A patch of helices lined mostly with nonpolar side chains offers a binder few charges or hydrogen-bonding groups to recognize, so much of the work falls to fit. That was the problem posed by this site on the vacuole morphology and inheritance protein 14 domain-containing protein of Rozella allomycis.

Target sequence, possibly a single domain: MASEQQVLFKNLSDKLYEKRKIAAIEVERSVKDMWQNRDIAKIKQTIEYLSQEFAFSVFPNSRNGGLIGLAAVAIAMGEVIS

Starting nanobody: QVQLQESGGGLVQPGGSLRLSCAASGSISSILLTGWYRQPPGKQREWVATILSVGFTVYADSVKGRFAISRDNAKNTVYLQMNDLKPEDTAVYYCNAVIEDSESWGQGTQVTVSS

Computed backbone of the complex, before any changes:
């Protein structure tokens, strides 16, 4: 069964802009929760997954989704650390 | 455990440039991401830019197009190239590294943009 997180990451590559935007916002919230819970290992796994499975994909929509996801991670971390 | 040391701050005129350095030592292979933050006088610390271990970079809107974050893995150093500096960029600049189990902060370096 695909995890809720895996479904979220696939929505980053959705053809509909509104789904990609919602997914990016939910990635930000998820990463902030991981930081609050001190689950830095899961933040690492999130970065690695988005990088390996999406940003380096041969498919353009997957690459774009990976970059959106990685940007959401970085923005969330910037907000919670500052 | 990672230790960070910022350098490269100073006094510069508006429109000028500075390059900040964040040298890392210790368990540097465990660094997940490195970010630059700044605290203007009398204000809260704010995020400036981040570089992820995978090389991806993201910037706050206020510095986009003027600042560039980069990493030299051979020197274990992250840089912040600051161009077209403005008085509102005046702040103490800090680097932060998120590592496997926690985070680490540098001591900060003062940047003052004034004529």

All structures and outcomes here were computed with a structural model and, though plausible, were not verified by experiment. Residues are numbered sequentially along each chain, not by an antibody scheme. Each round mutated the working design, the best nanobody so far, and was compared with it.

## Round 1: position 33

The first mutation put arginine in place of Leu33, a CDR1 residue that rested against the target's Met77. The variant was far less likely to bind, by the model, and was dropped. It could not be placed reliably on the target, perhaps because a long, charged side chain is costly to bury among nonpolar neighbors.

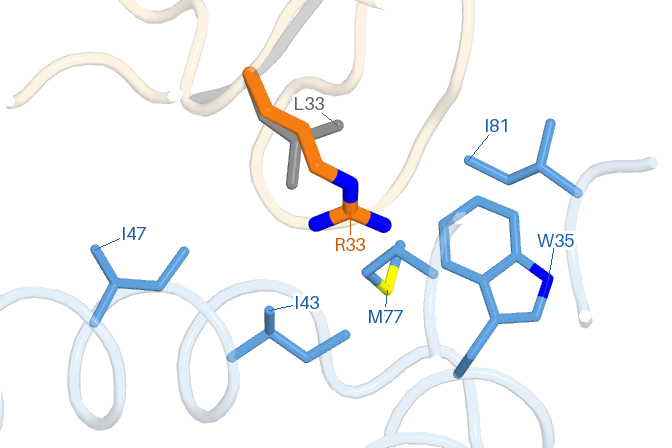
Arginine (orange) in place of Leu33 (gray), laid onto the earlier pose, with target residues including Met77 in blue. Throughout, dashed lines are the polar contacts of just the one model drawn; some don't hold up in repeat predictions, and the text doesn't count them.

## Round 2: position 55

Aspartate went in place of Gly55, which had no lasting target contact from its spot in CDR2. Predicted binding hardly moved, and the working design stood. The aspartate also stayed clear of the target, which probably explains the tolerance, although the nanobody's Leu32 lost touch with the target's Ile43 and Ile47.

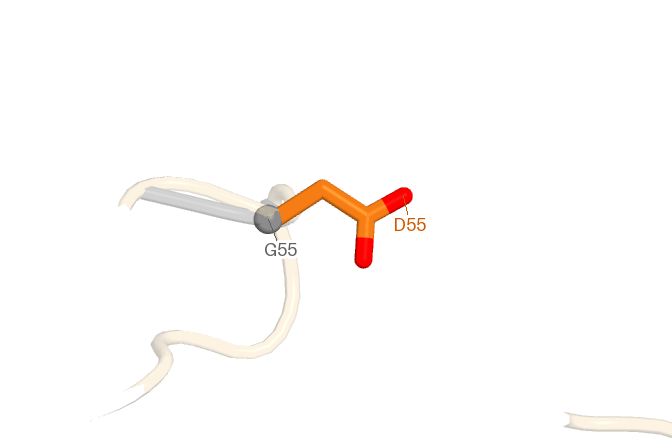
Aspartate in place of Gly55, with no target residue near enough to draw.

## Round 3: position 96

Next came leucine in place of Asn96, a CDR3 residue lying against the target's Ile81. This was about as good a predicted binder and was not kept. Leucine held the same contact. The nanobody's Tyr37 gained hydrogen bonds to the target backbone at Met77 and Gly78, and its Leu52 reached the target's Ala74, yet these additions brought no clear advantage.

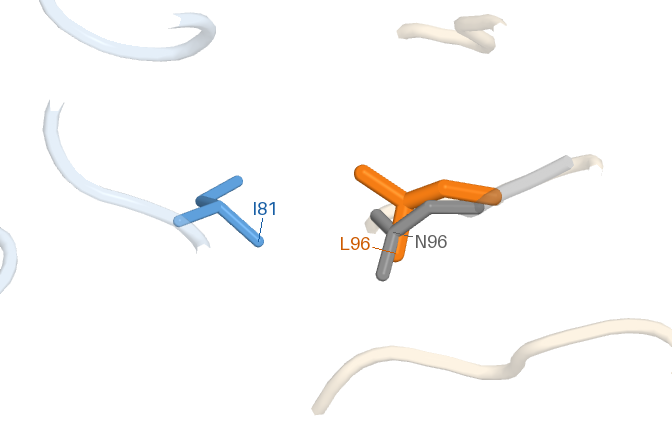
Leucine in place of Asn96, beside the target's Ile81.

## Round 4: position 102

Phenylalanine was tried in place of Ser102 in CDR3, which only grazed the target's Ile40. The variant was predicted to bind about equally well, so serine stayed. The ring merely grazed Ile40 too, suggesting that its extra nonpolar surface went unused.

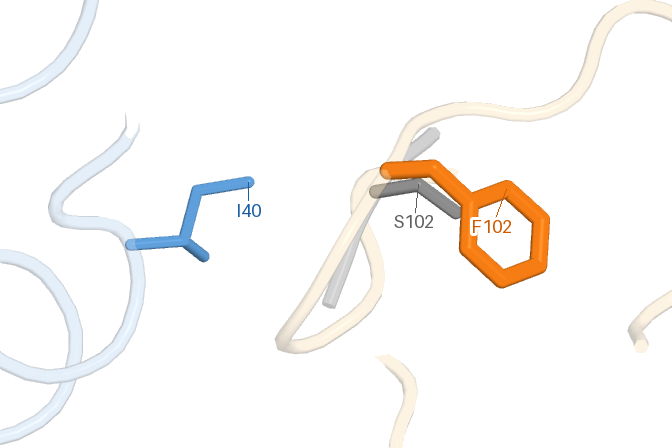
Phenylalanine in place of Ser102, near the target's Ile40.

## Round 5: positions 32, 52 and 99

This round put isoleucine in place of Leu32, histidine in place of Leu52 and methionine in place of Ile99. On the target, Leu32 had touched Ile43, Lys44 and Ile47; Leu52, in CDR2, had touched Ile47 and Leu70; and Ile99 had skimmed Ile40. The combination was a much poorer predicted binder and was discarded. No dependable arrangement emerged. A polar ring at 52 may have suited its greasy surroundings badly, but the three effects could not be separated.

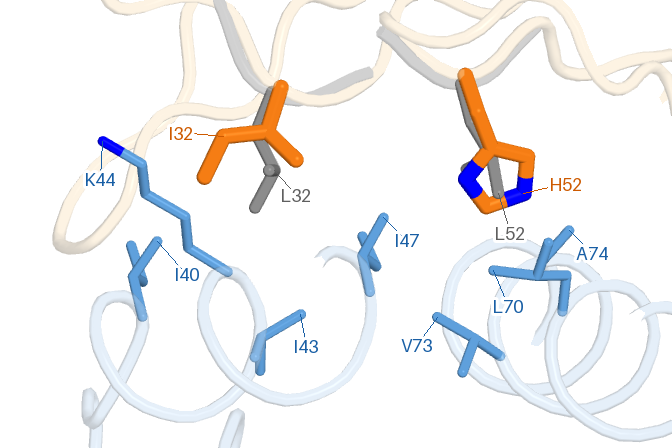
Isoleucine in place of Leu32 and histidine in place of Leu52, laid onto the earlier pose near the target's Ile43, Lys44, Ile47 and Leu70.

## Round 6: position 50

Alanine went in place of Thr50, a CDR2 residue seated against the target's Ala74. By the model, binding became much less likely, and threonine was retained. The complex was left uncertain. Opposite a partner as small as alanine, trimming the side chain may have opened a gap.

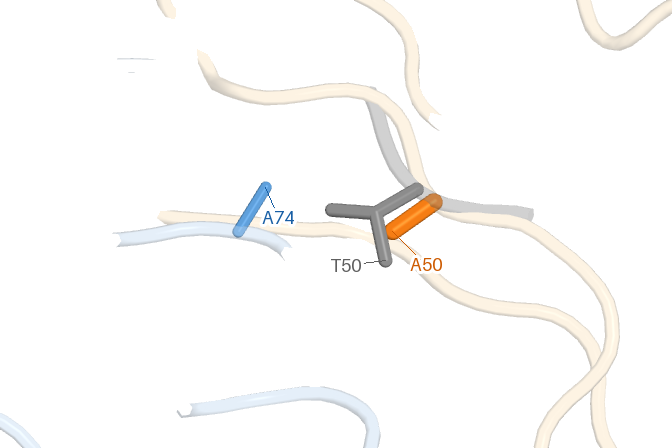
Alanine in place of Thr50, by the target's Ala74.

## Round 7: positions 33, 52 and 102

The mutations were phenylalanine in place of Leu33, tyrosine in place of Leu52 and leucine in place of Ser102. The originals had met the target at Met77, at Ile47 and Leu70, and faintly at Ile40, respectively. Predicted to bind far worse, the variant was set aside. It found no convincing position; two new rings may have crowded the interface, though no single mutation could be blamed.

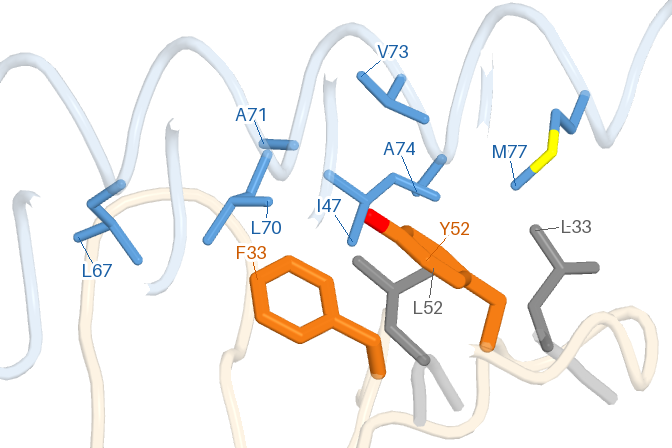
Tyrosine in place of Leu52 and phenylalanine in place of Leu33, near the target's Ile47, Leu70 and Met77.

## Round 8: positions 58, 99 and 101

Here alanine went in place of Val58, aspartate in place of Ile99 and leucine in place of Asp101. Val58, in CDR2, had pressed on the target's Ala71 and Ala74, while the two CDR3 residues brushed its Ile40. The result was a better predicted binder and became the working design. Ala58 only just reached Ala74, and the other two still brushed Ile40. Relief of crowding at 58 was one possibility, but this round alone could not assign credit.

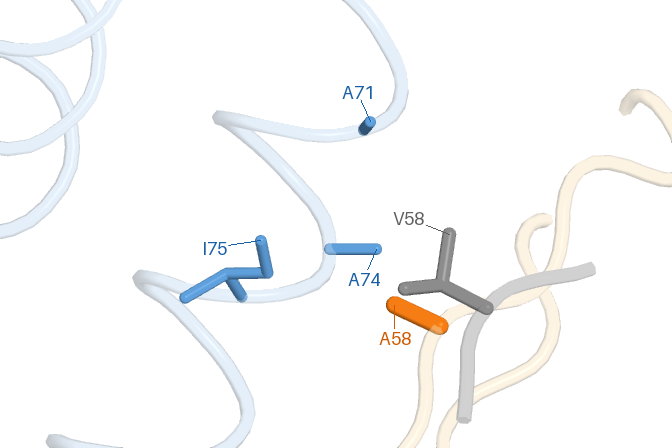
Alanine in place of Val58, facing the target's Ala71, Ala74 and Ile75.

## Round 9: position 50

Phenylalanine was put in place of Thr50, the neighbor of the target's Ala74. This nanobody was far less likely to bind, by the model, and went no further. Its placement was unreliable. Since alanine had also fared badly, the space probably suited something of threonine's size, though its hydroxyl might have mattered too.

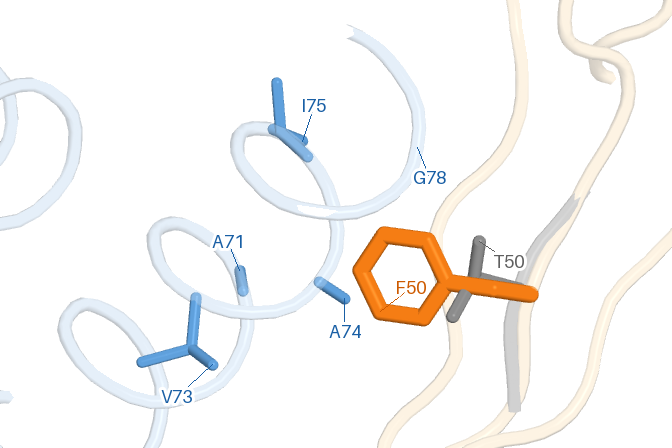
Phenylalanine in place of Thr50, laid onto the earlier pose near the target's Ala74 and Gly78.

## Round 10: positions 53, 99 and 101

Aspartate went in place of Ser53, leucine in place of Asp99 and aspartate in place of Leu101. Ser53 had lightly touched the target's Ile47, and the other two its Ile40. Predicted binding was essentially unchanged, as was the working design. Positions 53 and 99 kept their glancing contacts, while Asp101 had no steady one. All three seemed peripheral enough to accept a charge.

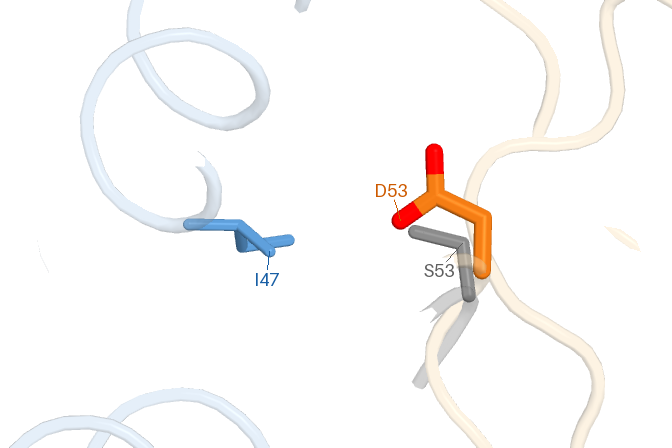
Aspartate in place of Ser53, near the target's Ile47.

## Round 11: positions 52, 58 and 100

This variant carried phenylalanine in place of Leu52, serine in place of Ala58 and arginine in place of Glu100. On the target, Leu52 had contacted Ile47, Leu70 and Ala74, Ala58 had grazed Ala74, and Glu100 had formed a salt bridge with Lys44. It was predicted to bind much worse and was rejected. The nanobody docked differently, with Phe52 on the target's Ile47, Val73 and Ala74, Ser58 on Ile47, and Arg100 barely reaching Ile75. Reversing the charge opposite Lys44 plausibly contributed, but was not tested alone.

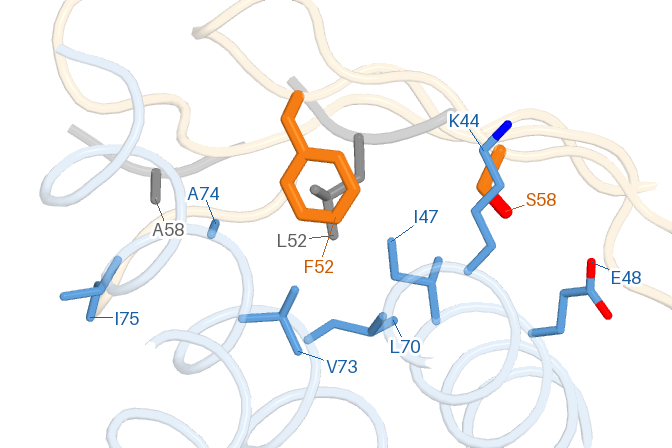
Phenylalanine in place of Leu52 and serine in place of Ala58, with the target's Ile47, Val73 and Ala74.

## Round 12: position 52

Tryptophan went in place of Leu52, which nestled among the target's Ile47, Leu70 and Ala74. A far poorer predicted binder resulted, so leucine remained. No trustworthy complex formed in the model, probably because the rigid double ring exceeded the available room.

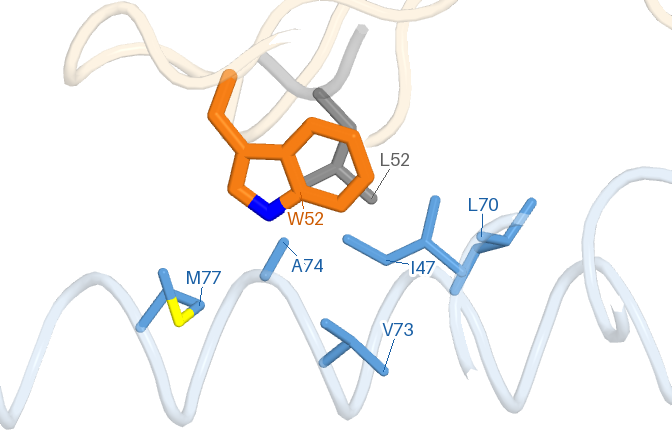
Tryptophan in place of Leu52, amid the target's Ile47, Leu70 and Ala74.

## Round 13: position 56

Tyrosine was tried in place of Phe56, a CDR2 residue lying on the target's Leu67 and Leu70. By the model, it was about as likely to bind, and it was not adopted. The ring kept both contacts and also touched the target's Ala71; the added hydroxyl apparently mattered little.

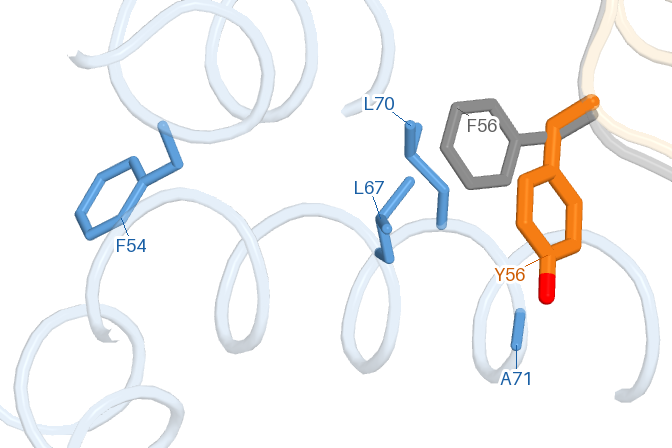
Tyrosine in place of Phe56, with the target's Leu67, Leu70 and Ala71.

## Round 14: position 58

Valine went back in place of Ala58, which had only a faint contact with the target's Ala74. The reversion was predicted to bind far worse, and alanine stayed. Valine actually touched more of the target, at Ala71, Ala74 and Ile75, but its branched side chain may have held the surfaces apart. This single change pointed to Ala58 as an important part of the gain in round 8.

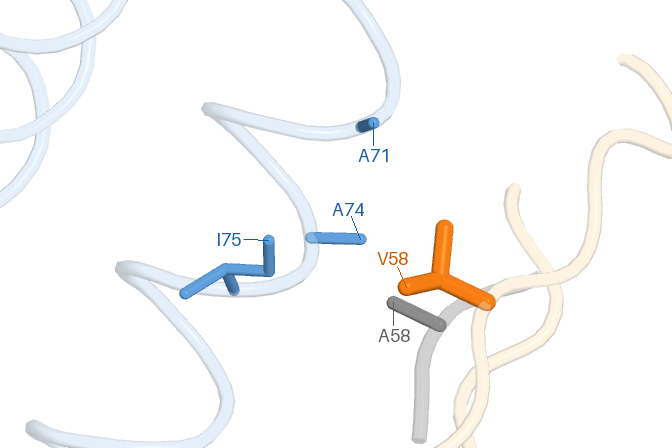
Valine in place of Ala58, against the target's Ala71, Ala74 and Ile75.

## Round 15: positions 58, 98 and 103

The round combined tryptophan in place of Ala58 with isoleucine in place of both Val98 and Glu103. Ala58 had skimmed the target's Ala74; in CDR3, Val98 had met its Trp35 and Ile40, and Glu103 its Trp35. Binding was much less likely, by the model, and none was kept. The nanobody had no well-defined position. Tryptophan was a natural suspect where even valine seemed too large, but the isoleucines could also have contributed.

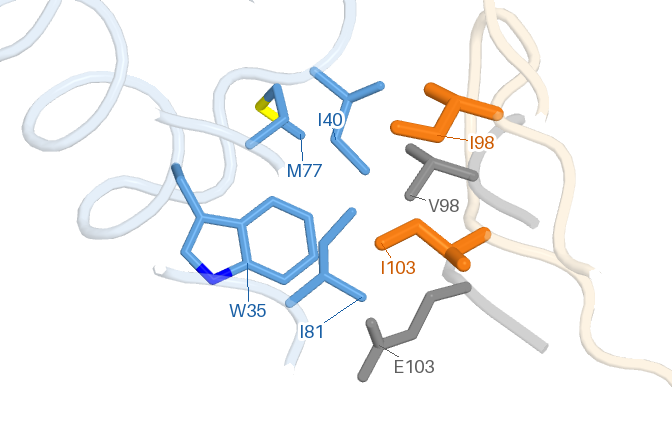
Isoleucine in place of Val98 and Glu103, near the target's Trp35 and Ile40.

## Round 16: position 102

Glycine went in place of Ser102, at the fringe of the target's Ile40. This variant was predicted to bind better and took over as the working design. Gly102 still only grazed Ile40. The nanobody's Tyr37 gained a hydrogen bond to the target's Gly78 backbone, while its Asn96 and Val98 lost contact with Ile81 and Ile40, respectively. These contacts did not clearly explain the gain; glycine's backbone freedom may have eased the loop.

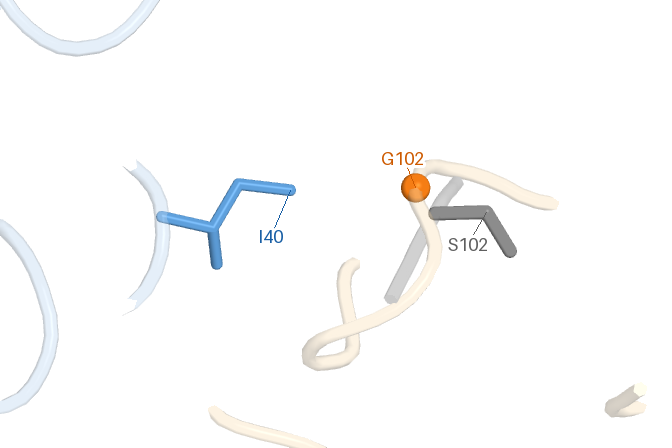
Glycine in place of Ser102, near the target's Ile40.

## Round 17: position 56

Valine was put in place of Phe56, then touching the target's Leu67, Leu70 and Ala71. The model made binding more likely, and the mutation was carried forward. Val56 kept Leu70 and Ala71 but gave up Leu67. The nanobody's Asn96 regained the target's Ile81, and its Val54 left the target's Ser51. As phenylalanine and tyrosine had fared alike, a compact side chain perhaps seated more comfortably than either ring.

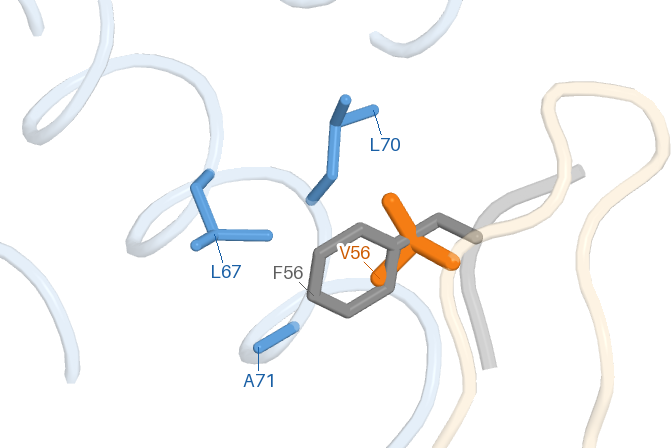
Valine in place of Phe56, with the target's Leu67, Leu70 and Ala71.

## Round 18: position 52

Tyrosine alone went in place of Leu52, which now lay against the target's Leu70, Val73 and Ala74. It gave a much poorer predicted binder and was abandoned. Tyr52 touched the target's Ile47 and Leu70 and hydrogen-bonded to the Leu70 backbone, but the nanobody shifted. Its Tyr37 and Trp47 made new contacts around the target's Ala74, while Leu33 lost Met77 and Tyr37 lost Ile81 and Ser82. Accommodating the ring apparently cost more than the new bonds returned.

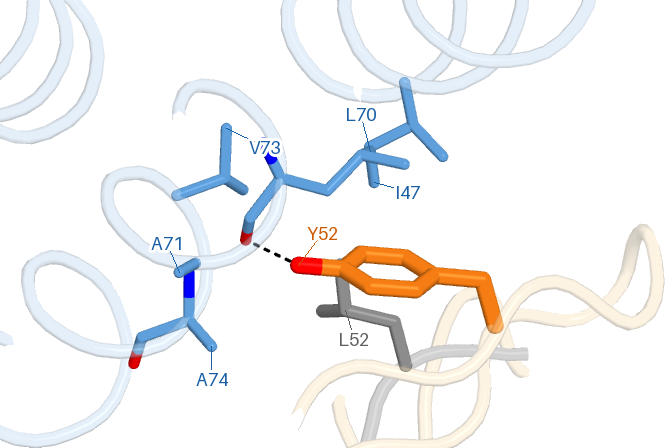
Tyrosine in place of Leu52, among the target's Ile47, Leu70, Val73 and Ala74.

## Round 19: position 98

Alanine went in place of Val98, which leaned on the target's Trp35. The variant was predicted to bind far worse, leaving the working design intact. The nanobody adopted another orientation, with Ala98 just reaching the target's Leu67. Valine's bulk had probably helped anchor CDR3 against the tryptophan.

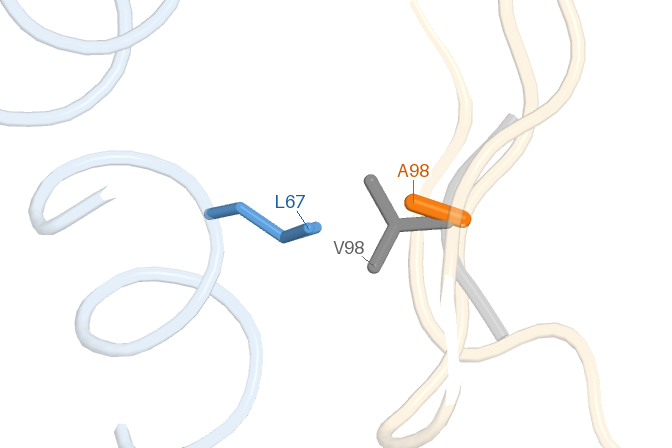
Alanine in place of Val98, with the old binder laid onto the new pose near the target's Leu67.

## What the predictions favor

The best design came from round 17. It was a far better predicted binder than the start, with a confidently modelled interface, and carried Val56, Ala58, Asp99, Leu101 and Gly102.

Final nanobody: QVQLQESGGGLVQPGGSLRLSCAASGSISSILLTGWYRQPPGKQREWVATILSVGVTAYADSVKGRFAISRDNAKNTVYLQMNDLKPEDTAVYYCNAVDELGESWGQGTQVTVSS

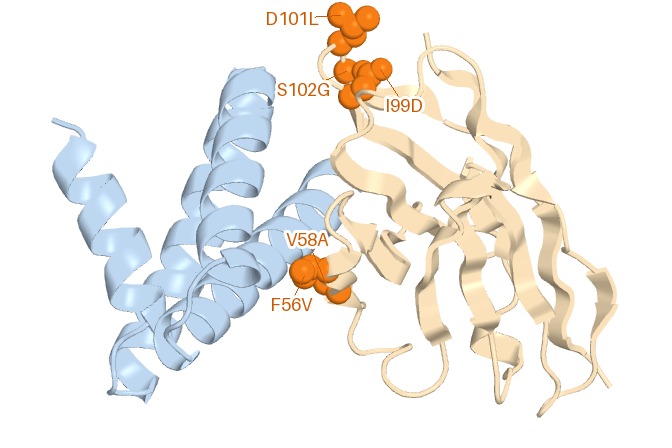
The final complex, with the target pale blue, the nanobody pale orange and the side chains that differ from the start as orange spheres.

The predictions favored modest side chains along the target's Leu70 to Ile75 stretch: threonine at nanobody position 50, leucine at 52, valine at 56 and alanine at 58. They also favored keeping Leu33 against the target's Met77 and Val98 against its Trp35. The nanobody's Glu100 supplied a salt bridge to the target's Lys44, and its framework residues Tyr37, Trp47 and Trp105 covered the target's Ile75 to Ser82 region, though none of these was mutated alone.

At the nanobody's edge, positions 53, 55, 99 and 101 tolerated aspartate, and glycine was preferred at 102. The changes to avoid, by the model, were rings at 50 or 52, extra bulk at 58, arginine at 33, and shrinking 50 or 98 to alanine.